# Designing a minibinder against a YbjN domain

The surface covered by this binder was a broad face of β-strands, with hydrophobic and aromatic side chains among polar ones and loops along its rim. It belonged to a YbjN domain-containing protein from *Henriciella mobilis*. The binder, 63 residues long, approached it with three helices and their connecting loops.

Target sequence: MEARPMKSLLIAAGLLALSLSAHAQETIVEYLSDDVVQTAFTENGSSDAQKLSSDGDEPIWAGTIDGYTIYLSGVACDEMNQQCQGLRLISIQNYPSNVTDKAAFLASTNEMFAAVKTASFDDESWMINYYVILNGGVTQQNINELTGIYVDLVETMFDRLSGDAEASE

Starting binder: PRPKFEPGSPEDIEYLNKDGGPFRPYALARDILAALEKADAEGRLTPPMLARKALLERIVAGE

A model of the two together, with the target as the first chain:
């Protein structure tokens, strides 16, 4: 049996998948949802994205992208936490070992990058926070792109500016 | 339509922070840890998430 019908089906399935993916990326998003978040993480290479929070609680997802654990939380949510008109991207890491002046380091991140807010917890750890509104509607592709840019910023701040690999455990 | 509050009152400030919220990193860390604890109890955490849970436990304990 020749695979001619199988080749045609593979090409057609591939074209359909590309078309559906492009159409889904143009979908206008006004409220956060599991599908929106799963798509953003998967499109950026996560294979482990999951909603951590229970139904009824403020929604929080987590996933691993490029070796970083990234949290995504809903903000501007209704009373039932079913419709959130914003999202927050969050990463938490130890300071790289070569950072001795934490206040100066945090100030430099503000000077270099407009999109994120950083905070210190203690002498050992800090967070990068990025808040995004969905009011007025944005495309799914916009959310995928901002997630990727956020992870690139995280990599830059944790690994490239400090000269360290991911902080030791 | 926006509610009418006395400018600069506690109610006004809280409303203006509503959509973005105040930046409260320890409260955020506590919320993430609570969500991780629930997921851990259900056996859903991956090894990277478990490592981050340990970090968050230290952050919250040192608050």
């Amino acid at each position: 049996m020749e695979a001619r019908p199988m080749k045609s089906l593979l090409i057609a399935a591939g074209l359909l998948a590309l078309s559906l993916s492009a159409h889904a990326q143009e979908t206008i998003v006004e409220y956060l949802s599991d599908d929106v978040v799963q798509t953003a993480f998967t499109e950026n290479g996560s294979s482990d994205a999951q909603k951590l929070s229970s139904d009824g609680d403020e929604p929080i997802w987590a996933g691993t992208i490029d070796g970083y654990t990234i949290y995504l939380s809903g903000v501007a949510c209704d009373e039932m936490n079913q419709q959130c008109q914003g999202l927050r991207l969050i990463s938490i890491q130890n300071y790289p070992s070569n950072v001795t002046d934490k206040a100066a380091f945090l100030a430099s991140t503000n000077e270099m990058f407009a999109a994120v807010k950083t905070a210190s917890f203690d002498d050992e750890s800090w967070m990068i926070n990025y808040y995004v509104i969905l009011n007025g509607g944005v495309t799914q592709q916009n959310i995928n792109e901002l997630t990727g840019i956020y992870v690139d910023l995280v990599e830059t701040m944790f690994d490239r500016l400090s000269g360290d690999a991911e902080a030791s455990e | 339509p926006r509610p009418k509050f006395e400018p600069g009152s506690p109610e006004d400030i809280e409303y203006l922070n509503k959509d973005g919220g105040p930046f409260r990193p320890y409260a955020l860390a506590r919320d993430i840890l609570a969500a991780l604890e629930k997921a851990d109890a259900e056996g859903r955490l991956t090894p990277p998430m478990l490592a981050r849970k340990a970090l968050l436990e230290r952050i919250v304990a040192g608050e």

All structures and binding effects here were computed, not measured, and may be mistaken. Each trial made one or more swaps in the parent, meaning the best design up to that point. Residues belong to the binder unless marked as the target's.

## The first helix and the strand face

Trial 1 changed Lys18 to Arg, which made for a far worse predicted binder. Lys18, in the first helix, had only grazed target Ala76, and the variant could not be placed reliably on the target. Arginine keeps the charge on a bulkier head, but so faint a contact did not explain so large a loss.

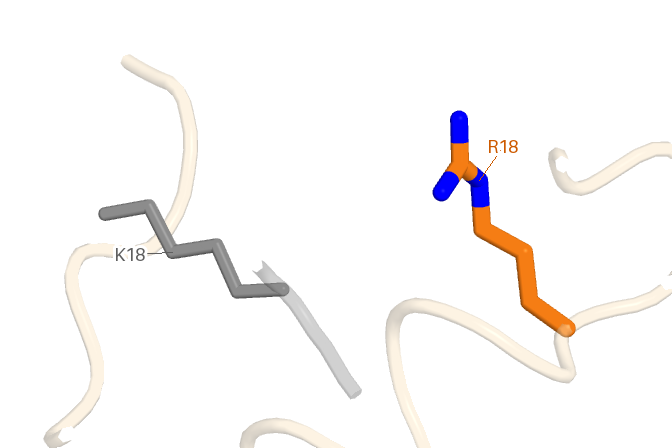
Lys18 to Arg on the parent's pose, with the old side chain gray and the new one orange; target residues, blue in these close-ups, are too distant to appear. In every panel, a dashed line is a polar contact in that particular model; a bond that most other predictions lack is treated as absent in the text.

In trial 2, with Leu28 to Ile introduced, predicted affinity held about steady. Leucine in the second helix had rested against target Ile90 and Met127. Isoleucine kept both and added target Arg88, so the patch seemed to accept either isomer. The parent stayed.

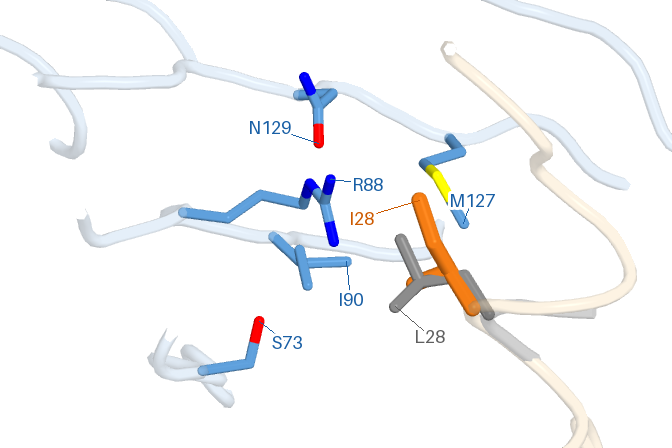
Leu28 to Ile, near target Arg88, Ile90 and Met127.

Once Leu56 to Lys and Ile59 to Val were made in trial 3, the binder was expected to grip far more loosely than the parent. In the third helix, Leu56 had lain against target Ile92, and Ile59 against target Phe121 and Ser125. The variant had no dependable bound position. A charge beside a hydrophobic patch and a shortened side chain were both plausible causes.

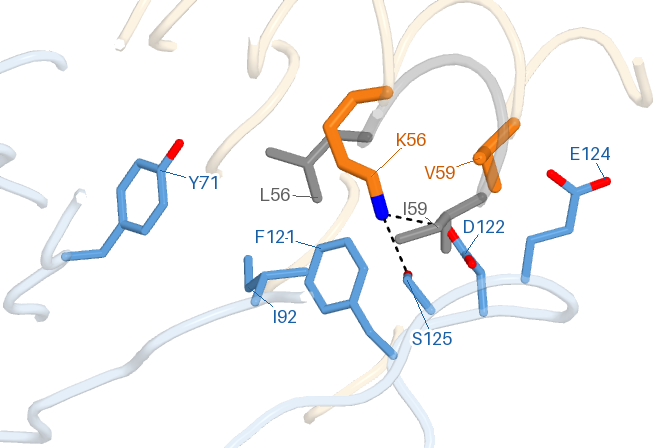
Leu56 to Lys and Ile59 to Val, near target Tyr71, Ile92, Phe121 and Ser125.

Carrying Gly20 to Leu and Gly21 to Pro, the binder of trial 4 formed a stronger predicted interaction than the parent. In the loop after the first helix, Gly20 had offered a backbone hydrogen bond to target Arg88, and Gly21 no lasting contact. That bond went, but both new side chains met target Tyr131, and Pro21 also reached target Val75. Replacing flexible glycines may have stiffened the loop while burying more surface. The pair was carried forward.

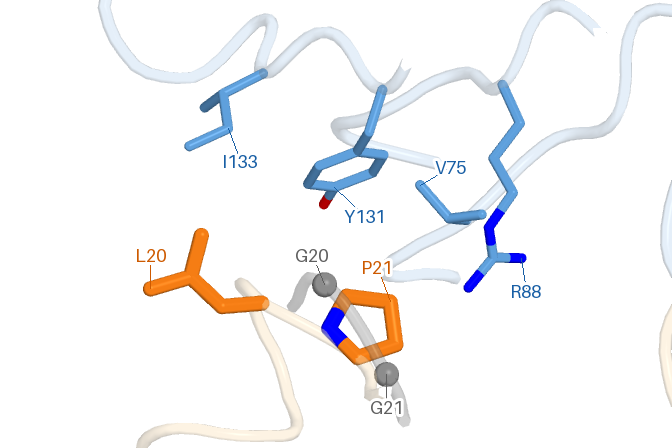
Gly20 to Leu and Gly21 to Pro, near target Val75, Arg88 and Tyr131.

## The second and third helices

Trial 5 combined Leu28 to Val, Arg52 to Leu and Leu55 to Ala, which together appeared to disfavor modelled binding. Val28 kept its predecessor's partners. In the third helix, Arg52 had touched target Thr69 and hydrogen-bonded to the backbone of target Ile92, whereas leucine merely leaned on target Tyr71. Ala55 lost the leucine's contact with target Ile92. The losses suggested that the cost lay in the third helix, though no swap was isolated.

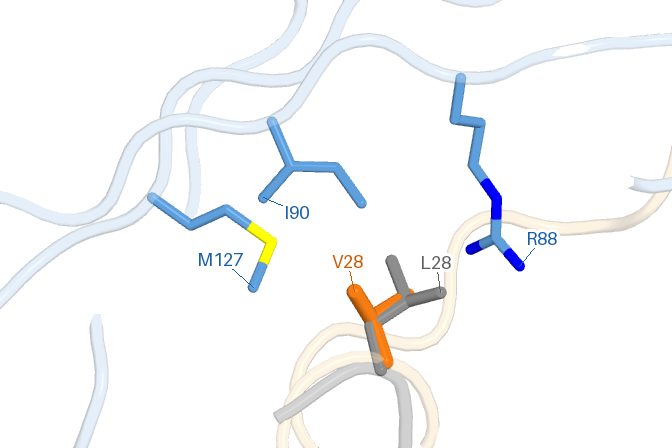
Leu28 to Val, near target Arg88, Ile90 and Met127.

In trial 6, Gly62 to Asn yielded a binder predicted to grip about as firmly as the parent. This position at the end of the third helix went from no regular contact to a glancing one with target Asp122, apparently too little to matter. The swap was not kept.

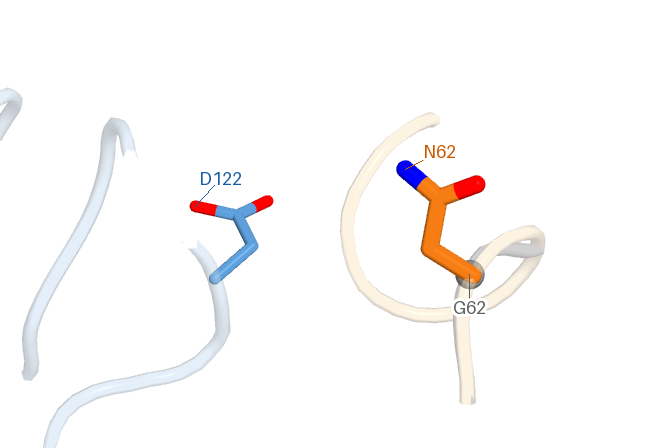
Gly62 to Asn, near target Asp122.

Trial 7 changed Arg52 to Gln, which made for a better predicted binder. Glutamine preserved the contact with target Thr69 and the hydrogen bond to the target Ile92 backbone, and it also nestled against target Tyr71 and hydrogen-bonded to it. A shorter, neutral amide, able both to donate and to accept, seemed to fit these partners better than arginine. This design became the parent.

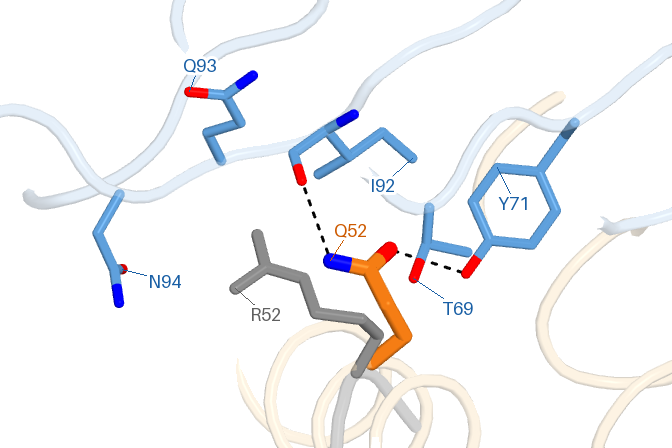
Arg52 to Gln, near target Thr69, Tyr71 and Ile92.

In trial 8, with Asp19 to Glu, Ile32 to Glu and Ile59 to Pro introduced, predicted affinity fell steeply. Asp19 had hydrogen-bonded to target Asn135 and, through its backbone, to target Tyr131. Ile32 had covered target Tyr71 and Ile90, and Ile59 target Phe121 and Ser125. No trustworthy complex emerged. Burying a carboxylate is costly and proline disrupts helices, so either isoleucine swap could have been responsible.

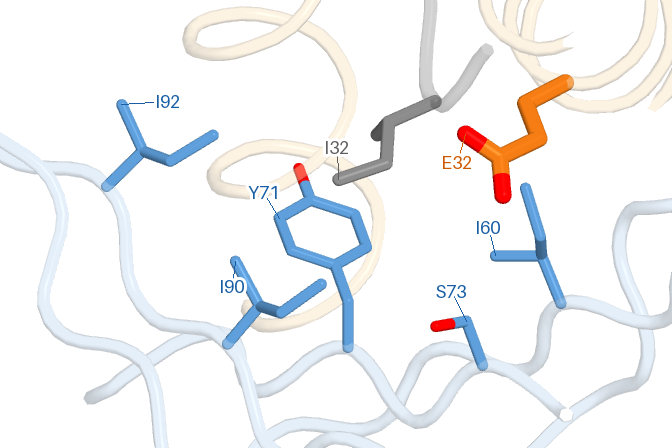
Ile32 to Glu on the parent's pose, near target Ile60, Tyr71 and Ile90.

## The first helix and its loop

Once Ile13 to Arg, Asp19 to Tyr and Leu28 to Ile were made in trial 9, the binder was expected to grip more tightly than the parent. Position 13 stayed clear of the target, and Ile28 kept target Arg88 and Met127 but let go of target Ile90. Tyr19 retained the backbone bond to target Tyr131, traded the bond to target Asn135 for one to target Gln85, and lay against target Ala76. Since Ile28 had been neutral earlier, tyrosine's ring and hydroxyl were the likeliest source of the gain, although Tyr19 was never tested alone. All three swaps were carried forward.

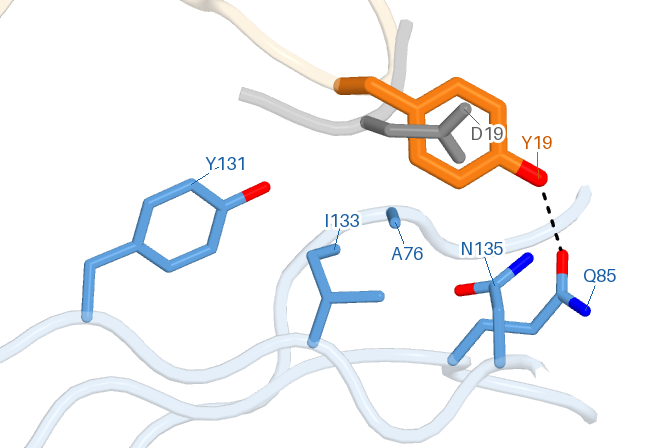
Asp19 to Tyr, near target Ala76, Gln85, Tyr131 and Asn135.

Carrying Lys18 to Tyr and Gln52 to Ile, the binder of trial 10 formed a far weaker predicted interaction than the parent. Lys18 had rested on target Ala76, and Tyr18 both touched and hydrogen-bonded to the backbone of target Ala76 and Cys77. Ile52 still met target Thr69 and Tyr71 but could not make glutamine's hydrogen bonds. Their loss may have outweighed the new contacts, though trial 1 suggested that position 18 was itself sensitive.

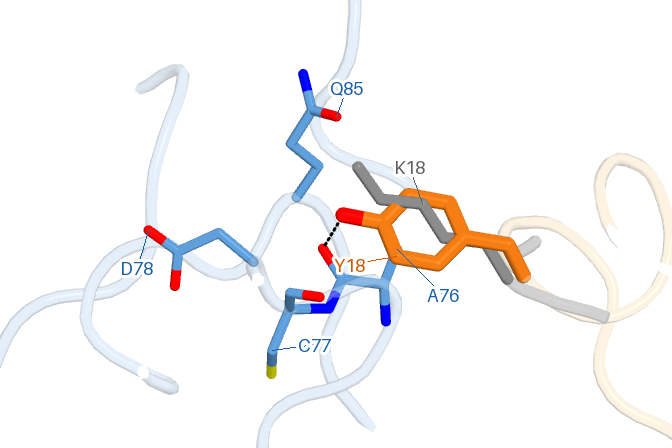
Lys18 to Tyr, near target Ala76 and Cys77.

Trial 11 combined Pro21 to Ala, Phe23 to Pro and Arg44 to Leu, which together appeared to disfavor modelled binding. Ala21 gave up proline's light touch on target Arg88 and Tyr131. Phe23 had spread over target Lys117, Ala119, Met127 and Asn129, while Pro23 only brushed target Arg88. In the loop after the second helix, Leu44 kept a backbone bond to target Gln50 but lost arginine's side-chain bonds to it and to the target Lys51 backbone. Both loops had probably lost useful anchors.

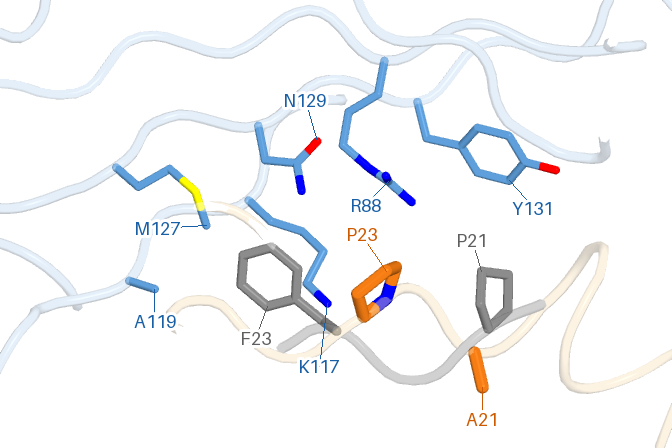
Pro21 to Ala and Phe23 to Pro, near target Arg88, Lys117, Ala119, Met127 and Tyr131.

In trial 12, Arg24 to Asp yielded a binder predicted to grip about as firmly as the parent. Neither residue at this loop position engaged the target, which probably explained why reversing the charge mattered so little. The parent stayed.

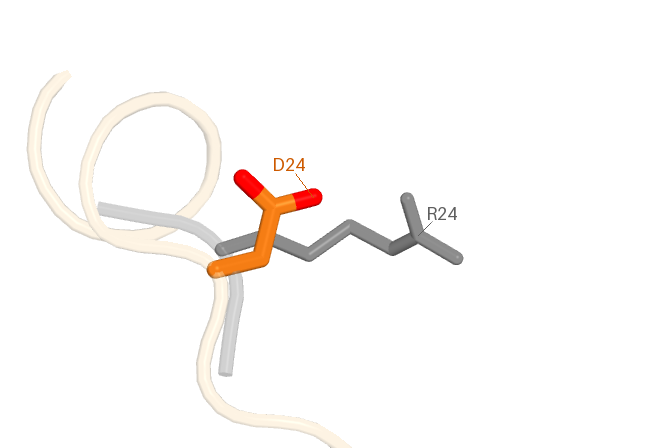
Arg24 to Asp, with no target residue near enough to draw.

## The second helix and the rim

Trial 13 changed Asp31 to Tyr, Leu36 to Trp and Arg44 to His, making for a worse predicted binder. Tyr31 replaced a like-charge approach to target Glu58 with a hydrogen bond to that residue's backbone and packing against it and target Ile60. Trp36 kept leucine's partners, target Leu52 and Tyr71, while bonding to the latter and reaching target Ala62. His44, however, lost hold of the target altogether. The aromatic gains may have failed to repay that loss, or the rings may have crowded the interface.

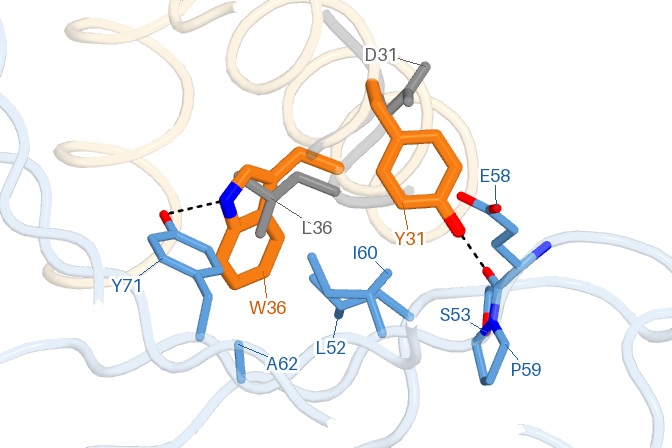
Asp31 to Tyr and Leu36 to Trp, near target Leu52, Glu58, Ile60 and Tyr71.

In trial 14, with Pro21 to Leu and Tyr26 to Gln introduced, predicted affinity fell. Leu21 made fuller contact than proline, reaching target Val75, Arg88 and Tyr131. Tyr26, in the second helix, had lain on target Phe121 and hydrogen-bonded to the target Asp122 backbone, whereas glutamine scarcely reached the phenylalanine. Losing the aromatic pairing was a plausible cause, as was losing proline's rigidity.

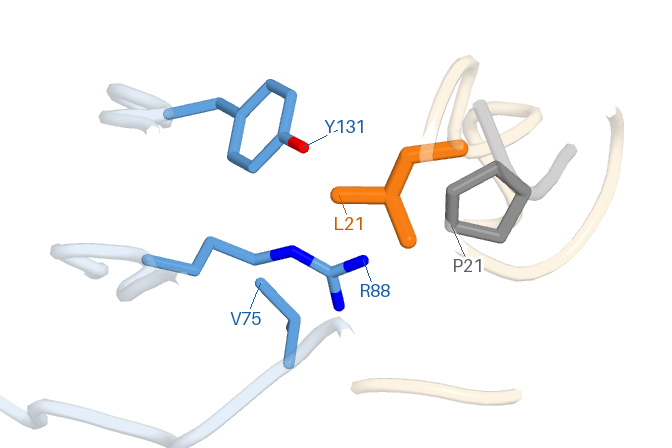
Pro21 to Leu, near target Val75, Arg88 and Tyr131.

Once Pro48 to Ser was made in trial 15, the binder was expected to grip about as tightly as the parent. Proline, early in the third helix, had sat against target Thr64, and serine only skimmed target Thr64 and Thr69. Thr46 and Met49 also lost touch with target Asp48, so these rim contacts seemed dispensable. The swap was not kept.

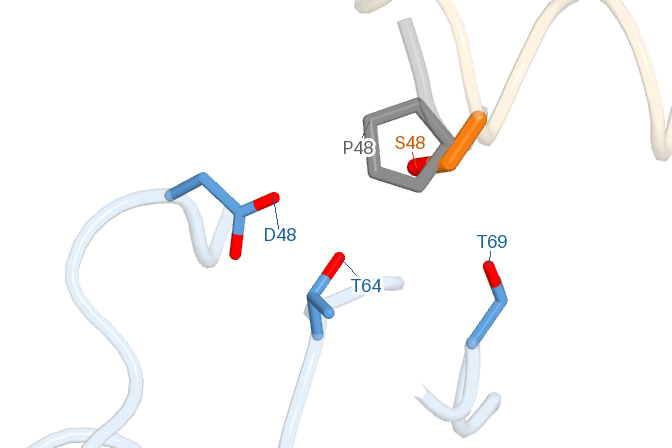
Pro48 to Ser, near target Asp48, Thr64 and Thr69.

Carrying Pro10 to Asp, the binder of trial 16 formed a predicted interaction that roughly matched the parent's. This first-helix position lay away from the target with either side chain, and the parent was retained.

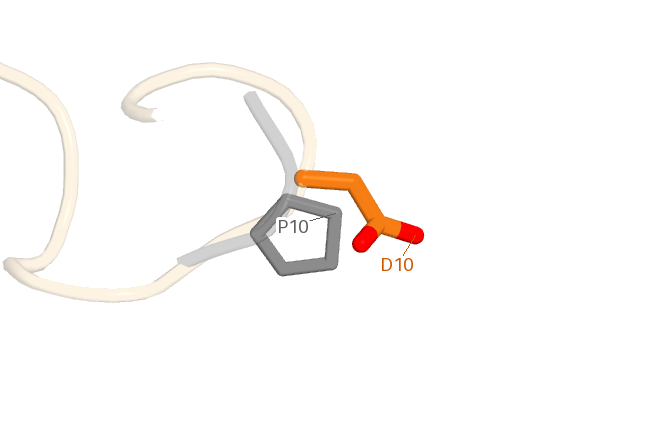
Pro10 to Asp, with no target residue near enough to draw.

Taken on its own in trial 17, Leu56 to Val appeared neutral for modelled binding. Leucine's packing against target Ile92 dwindled to light contact with it and target Tyr71. A smaller hydrophobic residue was apparently tolerated, but it did not displace the parent.

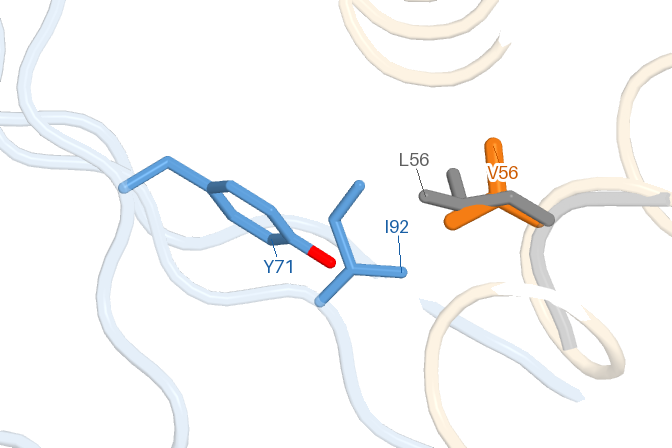
Leu56 to Val, near target Tyr71 and Ile92.

In trial 18, Phe23 to Leu, Ala39 to Phe and Arg44 to Met yielded a binder predicted to grip less firmly than the parent. Leu23 kept target Lys117 and Asn129 but lost target Ala119 and Met127. In the second helix, Phe39 pressed against target Gln50, Lys51 and Leu52, where alanine had hardly made contact. Met44 lacked arginine's hydrogen bonds and only grazed target Gln50. Again, added bulk did not seem to compensate for weakened loop contacts.

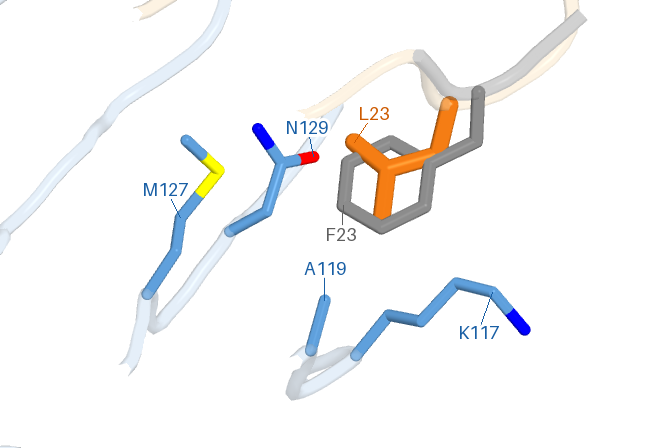
Phe23 to Leu, near target Lys117, Ala119, Met127 and Asn129.

## The whole interface

The best design overall came from trial 9 and was predicted to bind far better than the start, with a confidently modelled interface. It carried Ile13 to Arg, Asp19 to Tyr, Gly20 to Leu, Gly21 to Pro, Leu28 to Ile and Arg52 to Gln.

Final binder: PRPKFEPGSPEDREYLNKYLPPFRPYAIARDILAALEKADAEGRLTPPMLAQKALLERIVAGE

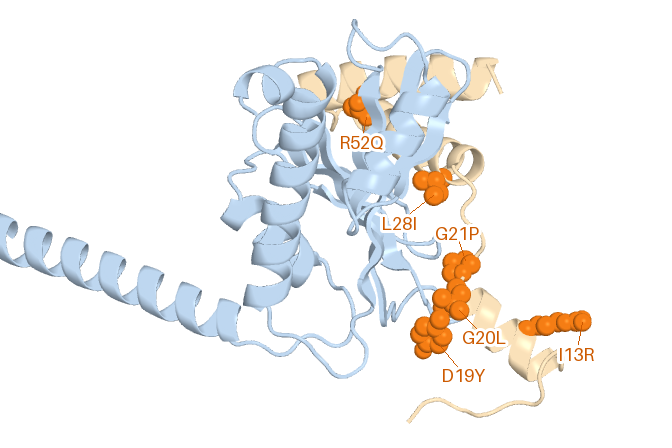
The final complex, with the target pale blue, the binder pale orange and the side chains that differ from the start as orange spheres.

## What this target wants

The predictions favored hydrophobic cover across the strands: aromatic Phe23 over target Ala119 and Met127, Tyr26 and Ile59 against target Phe121, Ile32 on target Tyr71 and Ile90, and Leu55 on target Ile92. Most of this evidence came from combined swaps. Position 28 accepted leucine or isoleucine, and position 56 leucine or valine.

Around that core, the predictions favored well-placed hydrogen bonds. The clearest case was Gln52, bonding to target Tyr71 and the target Ile92 backbone. Tyr19 reaching target Gln85, and Arg44 holding target Gln50 and Lys51, also seemed useful, as did Leu20 with Pro21 in place of glycines. Positions 10, 24, 48 and 62 tolerated the swaps tried.

The predictions argued against replacing Lys18, even with arginine, and against designs that put charges on the hydrophobic patches, proline late in the third helix or a nonpolar residue at position 52. Every design lacking Arg44 was predicted to bind worse, even when large aromatic residues added contacts elsewhere.